How does a small helical protein grip a surface where exposed tryptophans lie beside charged arginines and glutamates? It has to cover greasy rings while leaving the neighboring charges with partners or with water. That is the problem posed by this site on TsaE, a tRNA threonylcarbamoyladenosine biosynthesis protein from Rhodospirillales.

Target sequence: MARRYARTARTHAPLRQQEKAGGTVLFLDTEDATAALAAHLARLARPGDSILLSGPLGAGKSVLARAFLRAFCSSPGMEVPSPTYTLVQPYAGPICTAHHFDLWRLGGPDELDELGWDDARDGLVLVEWPERLEDMTPPDALHITLAVLPDGRRTARLHGWADRLPPTLTDTGAAP

Starting minibinder, 78 residues: SEAEIRRLQQLTYEEGLDDIEYRRELRQEKRAVAENGATPESEERIAELEILIAIAMKLADLYAAEAERLEERLRRQQ

Co-folded model of the target and the binder:
Amino acid sequence: MARRYARTARTHAPLRQQEKAGGTVLFLDTEDATAALAAHLARLARPGDSILLSGPLGAGKSVLARAFLRAFCSSPGMEVPSPTYTLVQPYAGPICTAHHFDLWRLGGPDELDELGWDDARDGLVLVEWPERLEDMTPPDALHITLAVLPDGRRTARLHGWADRLPPTLTDTGAAP
Amino acid sequence: SEAEIRRLQQLTYEEGLDDIEYRRELRQEKRAVAENGATPESEERIAELEILIAIAMKLADLYAAEAERLEERLRRQQ
Repeated sequence: MARRYARTARTHAPLRQQEKAGGTVLFLDTEDATAALAAHLARLARPGDSILLSGPLGAGKSVLARAFLRAFCSSPGMEVPSPTYTLVQPYAGPICTAHHFDLWRLGGPDELDELGWDDARDGLVLVEWPERLEDMTPPDALHITLAVLPDGRRTARLHGWADRLPPTLTDTGAAP
Repeated sequence: SEAEIRRLQQLTYEEGLDDIEYRRELRQEKRAVAENGATPESEERIAELEILIAIAMKLADLYAAEAERLEERLRRQQ
């Protein structure tokens, strides 16, 4: 595949972190598997948390986001429209408000104030396209990288929440 | 056909990542101009970055739209 014409060899930090971290890899072959992961994360979530969803279209970001918000808000039939053009949508949950951000169209991190980012951080933020956060990325976030393997199988790689993720989600057996 | 959809979705993602880097560099260039004044080099780079951003976003939109079209076609063949 041809690189950018300017011949910049830069790689994005989330991709390099995924390659270096060797974090937990989960196979999400069904929507039920995605829903189970989402429900588990919703039980672990606390006010002030950030969950960052990276990966291409078709990798399951929207399915995971919807399942998580339904579980977090105890609202299994809740509609979760994509906030692609509004950039943010709030959801009232039992322990705090969750804000679902889709930052695809964000021009840069300086626009986050207009979206109420600082106030949203008092509750839970669920962020698609977190690469647009740049240096505003919360240091204690849960990073979930979704991918599609060449054979079509979907995976999630989890990094963060080191004191909350149970060892069963890291079934590689290797301690860091 | 499913492989083709995945390729287009990956290209969309890659164009989005390129856009992010171009916008980051553009902000750095504009900040330097605001602090130190414009130079012919900085003006040329700013113009170039604005073009690269526009191209990346248009390509991302085109790839995403084609992937969606192919997905719809595949569903109808079932």

All structures and binding effects described here come from computer prediction, not from experiments. Each candidate makes substitutions in the binder and is compared with the current lead, initially the starting design.

## Lysine at 6

What does R6K do in the first helix? It is predicted to impair binding. The binder's arginine packs against target V148 and G152 and hydrogen-bonds to the backbone of P150. Lysine loses these contacts and brings its positive charge near target R154, so this spot seems to need arginine's shape as well as any charge.

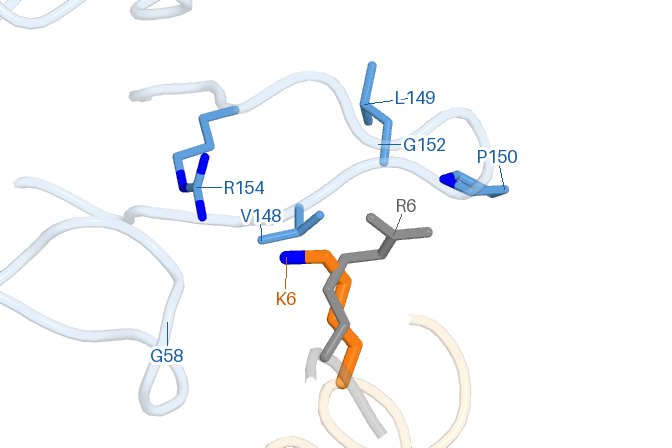
R6K near target V148, P150, G152 and R154, with the old side chain gray, the new one orange and target residues blue. Each close-up shows one of several predicted models, with close polar atoms joined by dashes; the text goes by what most predictions agree on, which may be fewer bonds.

## Threonine at 17

How does L17T fare? It scores below the current lead. Leucine lies against target W129 and E131, while the threonine candidate has no reliable docking position, so its contacts cannot be read. Threonine branches next to the backbone and may suit the first helix poorly.

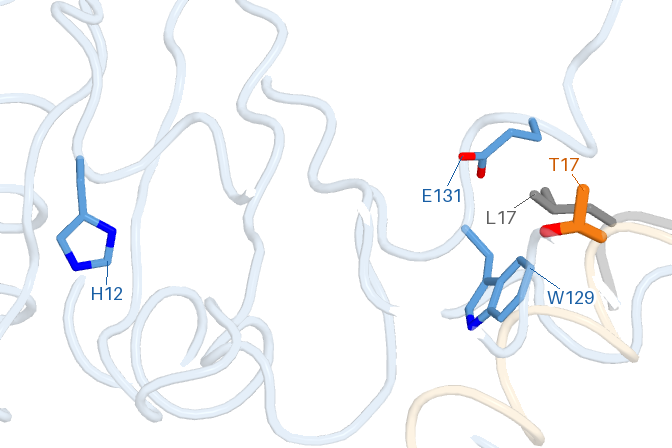
L17T with target H12, W129 and E131.

## Glutamines at 21 and 55

What comes of E21Q+I55Q, one substitution in each helix? The pair is predicted to improve binding and becomes the current lead. Binder position 21 only grazes target H12, before and after, and position 55 has no lasting contact either way. The contacts do not explain the gain, and neither substitution can be credited alone.

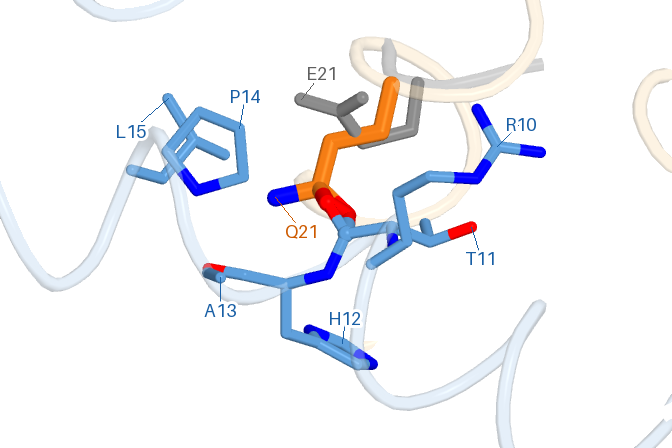
E21Q beside target residues R10 to L15.

## Asparagines at 24 and 27

How does the first helix take R24N+R27N? The pair is predicted to destabilize the complex severely. Binder R24 packs against target E134, and R27 forms a salt bridge with it. Short, neutral asparagines probably cannot replace that reach and charge, although the new placement is too uncertain to read and the two effects cannot be separated.

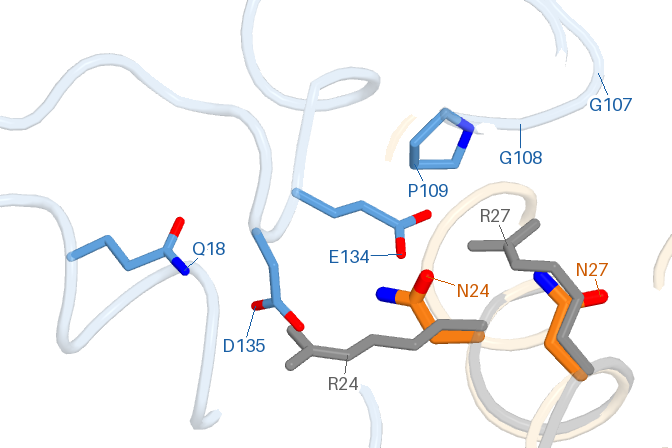
R24N+R27N laid onto the earlier pose, with target G107, P109, E134 and D135.

## Phenylalanine at 16

What happens with G16F in the first helix? It is predicted to improve binding greatly and is carried forward. Glycine hardly reaches the target, whereas phenylalanine packs against target W104, W129, E131 and R132. The ring appears to fill a vacant space between the tryptophans and the carbon stems of the charged residues. Nearby, binder I20 trades target W129 for E134.

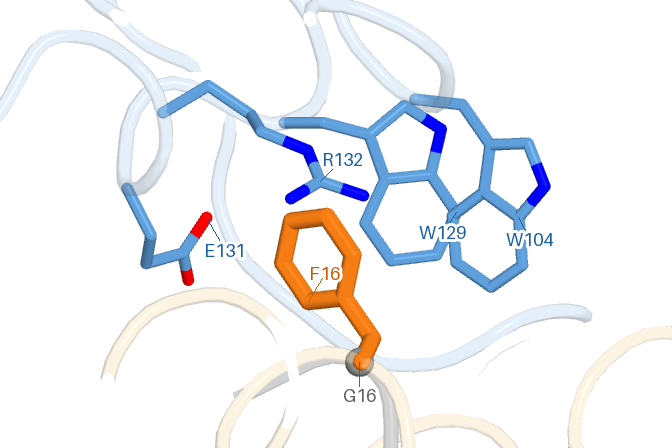
G16F among target W104, W129, E131 and R132.

## Glutamate at 73

Does the charge reversal R73E matter? It leaves predicted binding about the same and is not kept. Neither side chain, far along the second helix, holds a contact with the target, which probably explains the indifference.

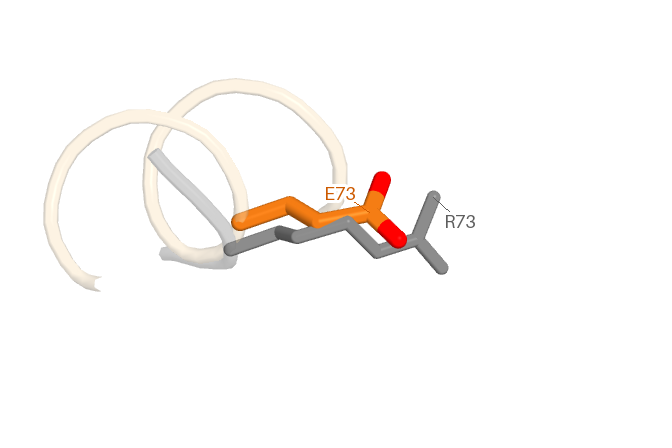
R73E, with the old binder laid onto the new pose and no target residue close enough to draw.

## Arginine at 17

What is the effect of L17R? It scores level with the current lead, so leucine stays. Arginine gives up leucine's packing on target E131, while binder Y13 gains a hydrogen bond to the backbone of target G55. Leucine's contact thus looks dispensable here. Arginine is comfortable in helices, consistent with threonine's trouble being one of backbone preference.

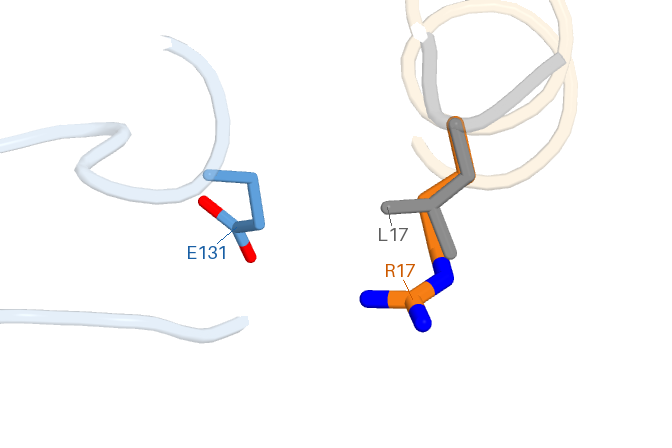
L17R beside target E131.

## Proline at 19

Where does D19P leave the design? It scores far below the current lead. The aspartate's salt bridge with target R132 disappears and the binder shifts. Some new contacts form, but binder R6 loses its bond to target P150, and binder I20 leaves target R132 and E134. Proline also tends to kink a helix, so the lost charge may be only part of the cost.

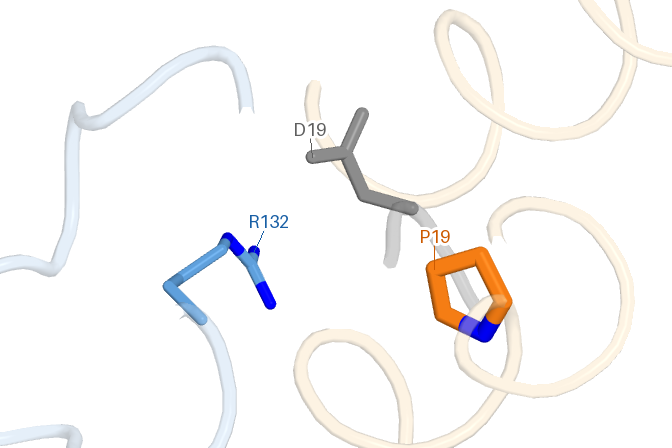
D19P beside target R132.

## Aspartate at 60

What follows from A60D in the second helix? A large destabilization of the complex is predicted. Both alanine and aspartate touch target W104, but with aspartate present, binder M57 loses its own contact with that ring. Pressing a carboxylate against tryptophan probably strips it of water without offering a partner.

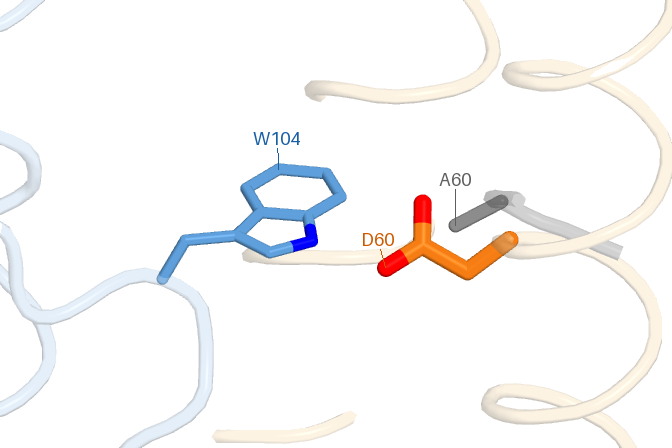
A60D against target W104.

## Glutamine at 27

How does R27Q compare with the current lead? It scores below it. The salt bridge to target E134 goes, glutamine finds no steady partner, and the binder moves, taking its I20 off target R132. Binder Y13 and R23 gain hydrogen bonds to the target backbone, but these apparently cannot replace arginine's hold.

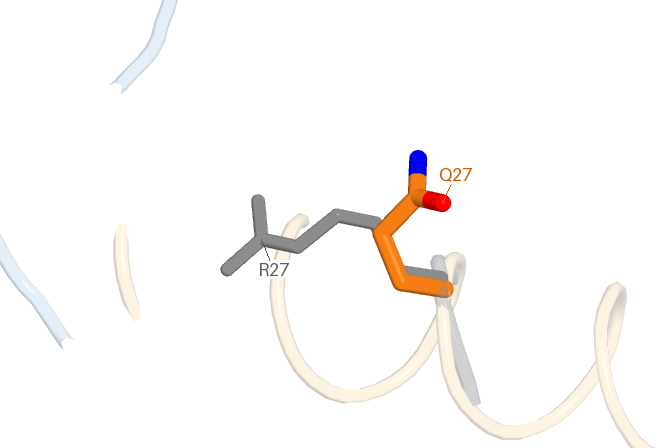
R27Q, with the old binder laid onto the new pose and no target residue close enough to draw.

## Histidine at 27

And R27H? It is predicted to impair binding. Histidine makes a hydrogen bond to target E134 in place of the salt bridge. The binder shifts, gaining the same backbone bonds as with glutamine, but its R24 and I20 lose interactions with target E134 and its R6 loses the bond to target P150. The shorter side chain may reach its partner only at its neighbors' expense.

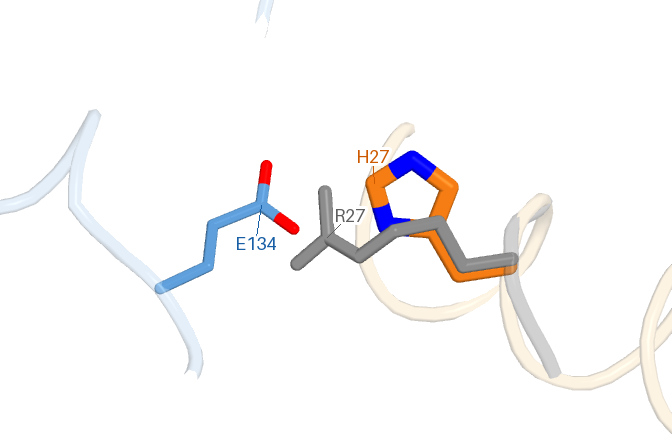
R27H beside target E134, with the old binder laid onto the new pose.

## Alanine at 16

What does F16A bring? It is predicted to impair binding sharply. Alanine still touches target W104 and W129 but cannot reach E131 or R132, and binder I20 loses target E134. A methyl group seems too small for the space the ring fills.

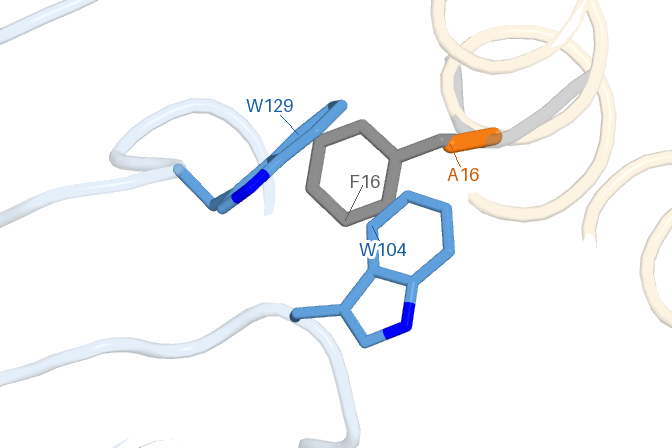
F16A with target W104 and W129, the old binder laid onto the new pose.

## Asparagine at 12

How does T12N in the first helix turn out? It is predicted to stabilize the complex and joins the current lead. Threonine packs on target W104, and asparagine keeps that contact while adding target L57. No new hydrogen bond appears, so the benefit may come from a better fit between the two.

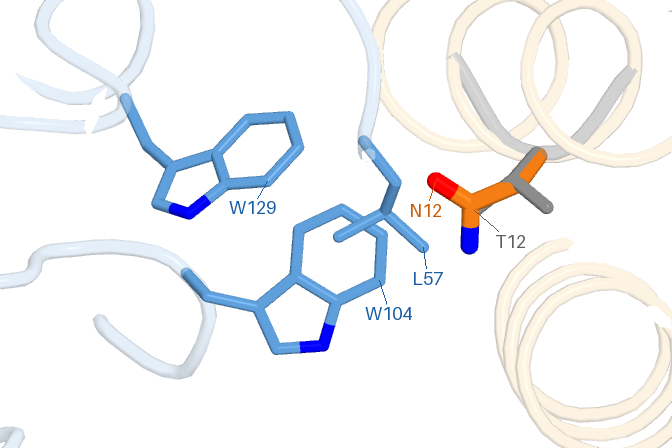
T12N with target L57, W104 and W129, the old binder laid onto the new pose.

## Lysine at 27

What about R27K? It scores below the current lead. Lysine preserves the salt bridge to target E134, yet the binder shifts. Its R23 gains a bond to the backbone of target G107, while its N12, Y13 and I20 lose packing on target W104, E131 and E134, respectively. Together with glutamine and histidine, this suggests that arginine's length and broad tip help position the helix.

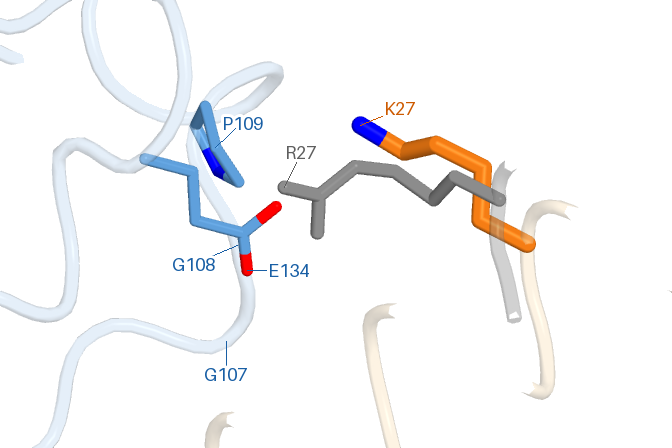
R27K with target G107, G108, P109 and E134.

## Glycine at 20

What results from I20G in the first helix? The substitution is predicted to destabilize the complex. Isoleucine rests on target E131, R132 and E134, whereas glycine merely brushes the latter two. Binder F16 gains a backbone hydrogen bond to target R132, but the salt bridge from binder D61 to target R105 is lost. Reduced packing and a floppier helix are both plausible causes.

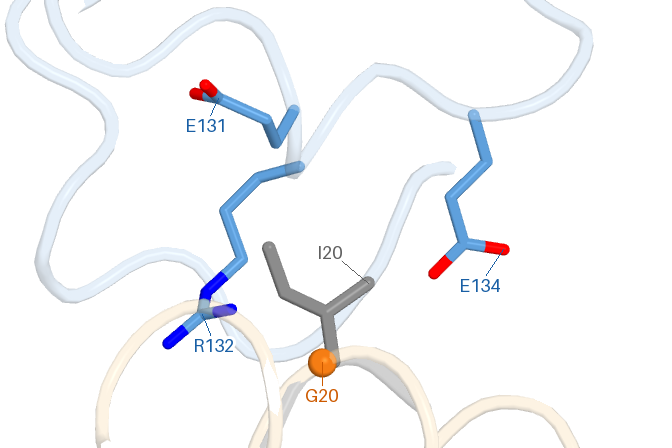
I20G facing target E131, R132 and E134.

## Glutamate at 55

Does Q55E make a difference? Predicted binding is essentially unchanged, and glutamine stays. Glutamine has no steady contact, and glutamate only skims target R7, while binder L17 picks up target P14. The opposite charges probably meet too loosely to help.

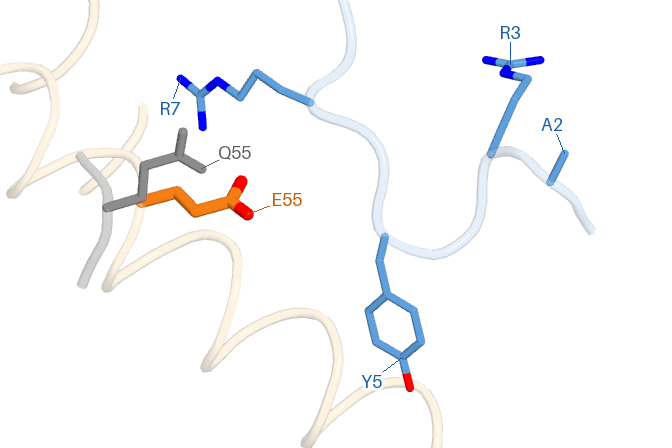
Q55E near target A2, R3, Y5 and R7.

## Isoleucine at 16, valine at 64

How does F16I+A64V perform? It scores well below the current lead, a large drop. Isoleucine keeps target W104 and W129 but misses E131 and R132. In the second helix, valine packs on target L57, which alanine hardly touched, while binder N12 loses that contact. The missing ring is a likely cause given F16A, but valine's share cannot be separated.

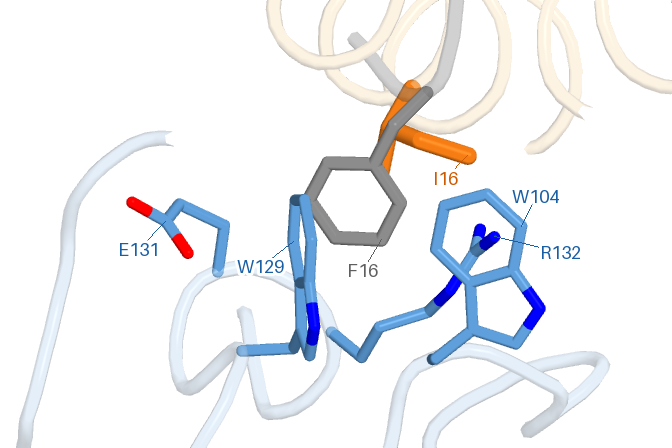
F16I among target W104, W129, E131 and R132.

## Aspartate at 16

What does F16D do? It is predicted to impair binding heavily. Aspartate touches the two target tryptophans but loses target E131 and R132. The binder shifts, its N12 leaves target L57 and W104, and its Y13 loses a hydrogen bond to target E131. Binder I20 moves onto the tryptophans, apparently poor compensation for putting a small charged group in the ring's place.

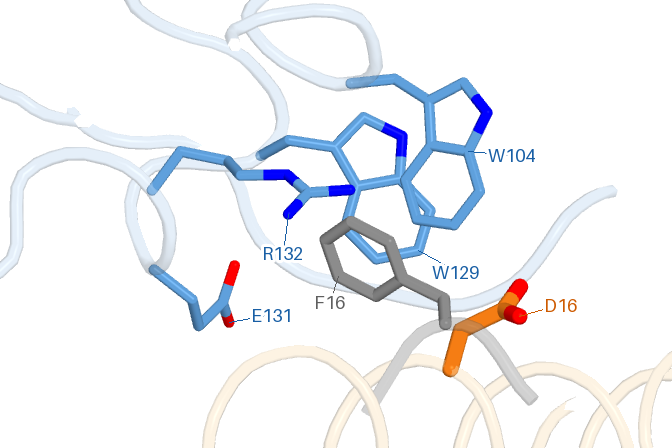
F16D among target W104, W129, E131 and R132.

## What this target wants

The best design carries T12N+G16F+E21Q+I55Q. It scores far above the starting design, and its interface is predicted with confidence.

Final sequence: SEAEIRRLQQLNYEEFLDDIQYRRELRQEKRAVAENGATPESEERIAELEILIAQAMKLADLYAAEAERLEERLRRQQ

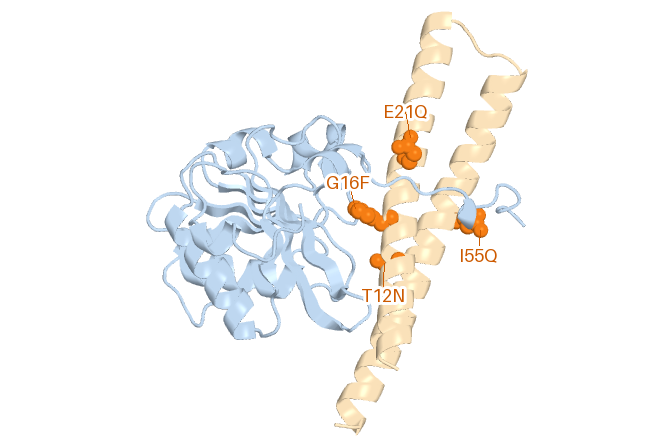
The final complex, with the target pale blue, the binder pale orange and side chains that differ from the start as orange spheres.

The predictions favor a large aromatic side chain at binder position 16, spanning target W104, W129, E131 and R132. Around it they favor asparagine at 12, a bulky nonpolar residue at 20 and alanine over aspartate at 60. Arginine is preferred even to lysine at 6, by the target's P150 loop, and at 27, opposite target E134. Binder D19 and R24 supply further salt bridges, though their charges were never tested in isolation from other effects.

Binder Q9, Y13 and M57 add packing, D61 pairs with target R105, and E15 and D18 pair with target R7, all without being varied. Positions 55 and 73 appear tolerant of glutamate. The predictions argue against small residues at 16, acidic groups against the tryptophans, shortening the interface arginines, and helix-unfriendly choices such as threonine at 17, proline at 19 or glycine at 20.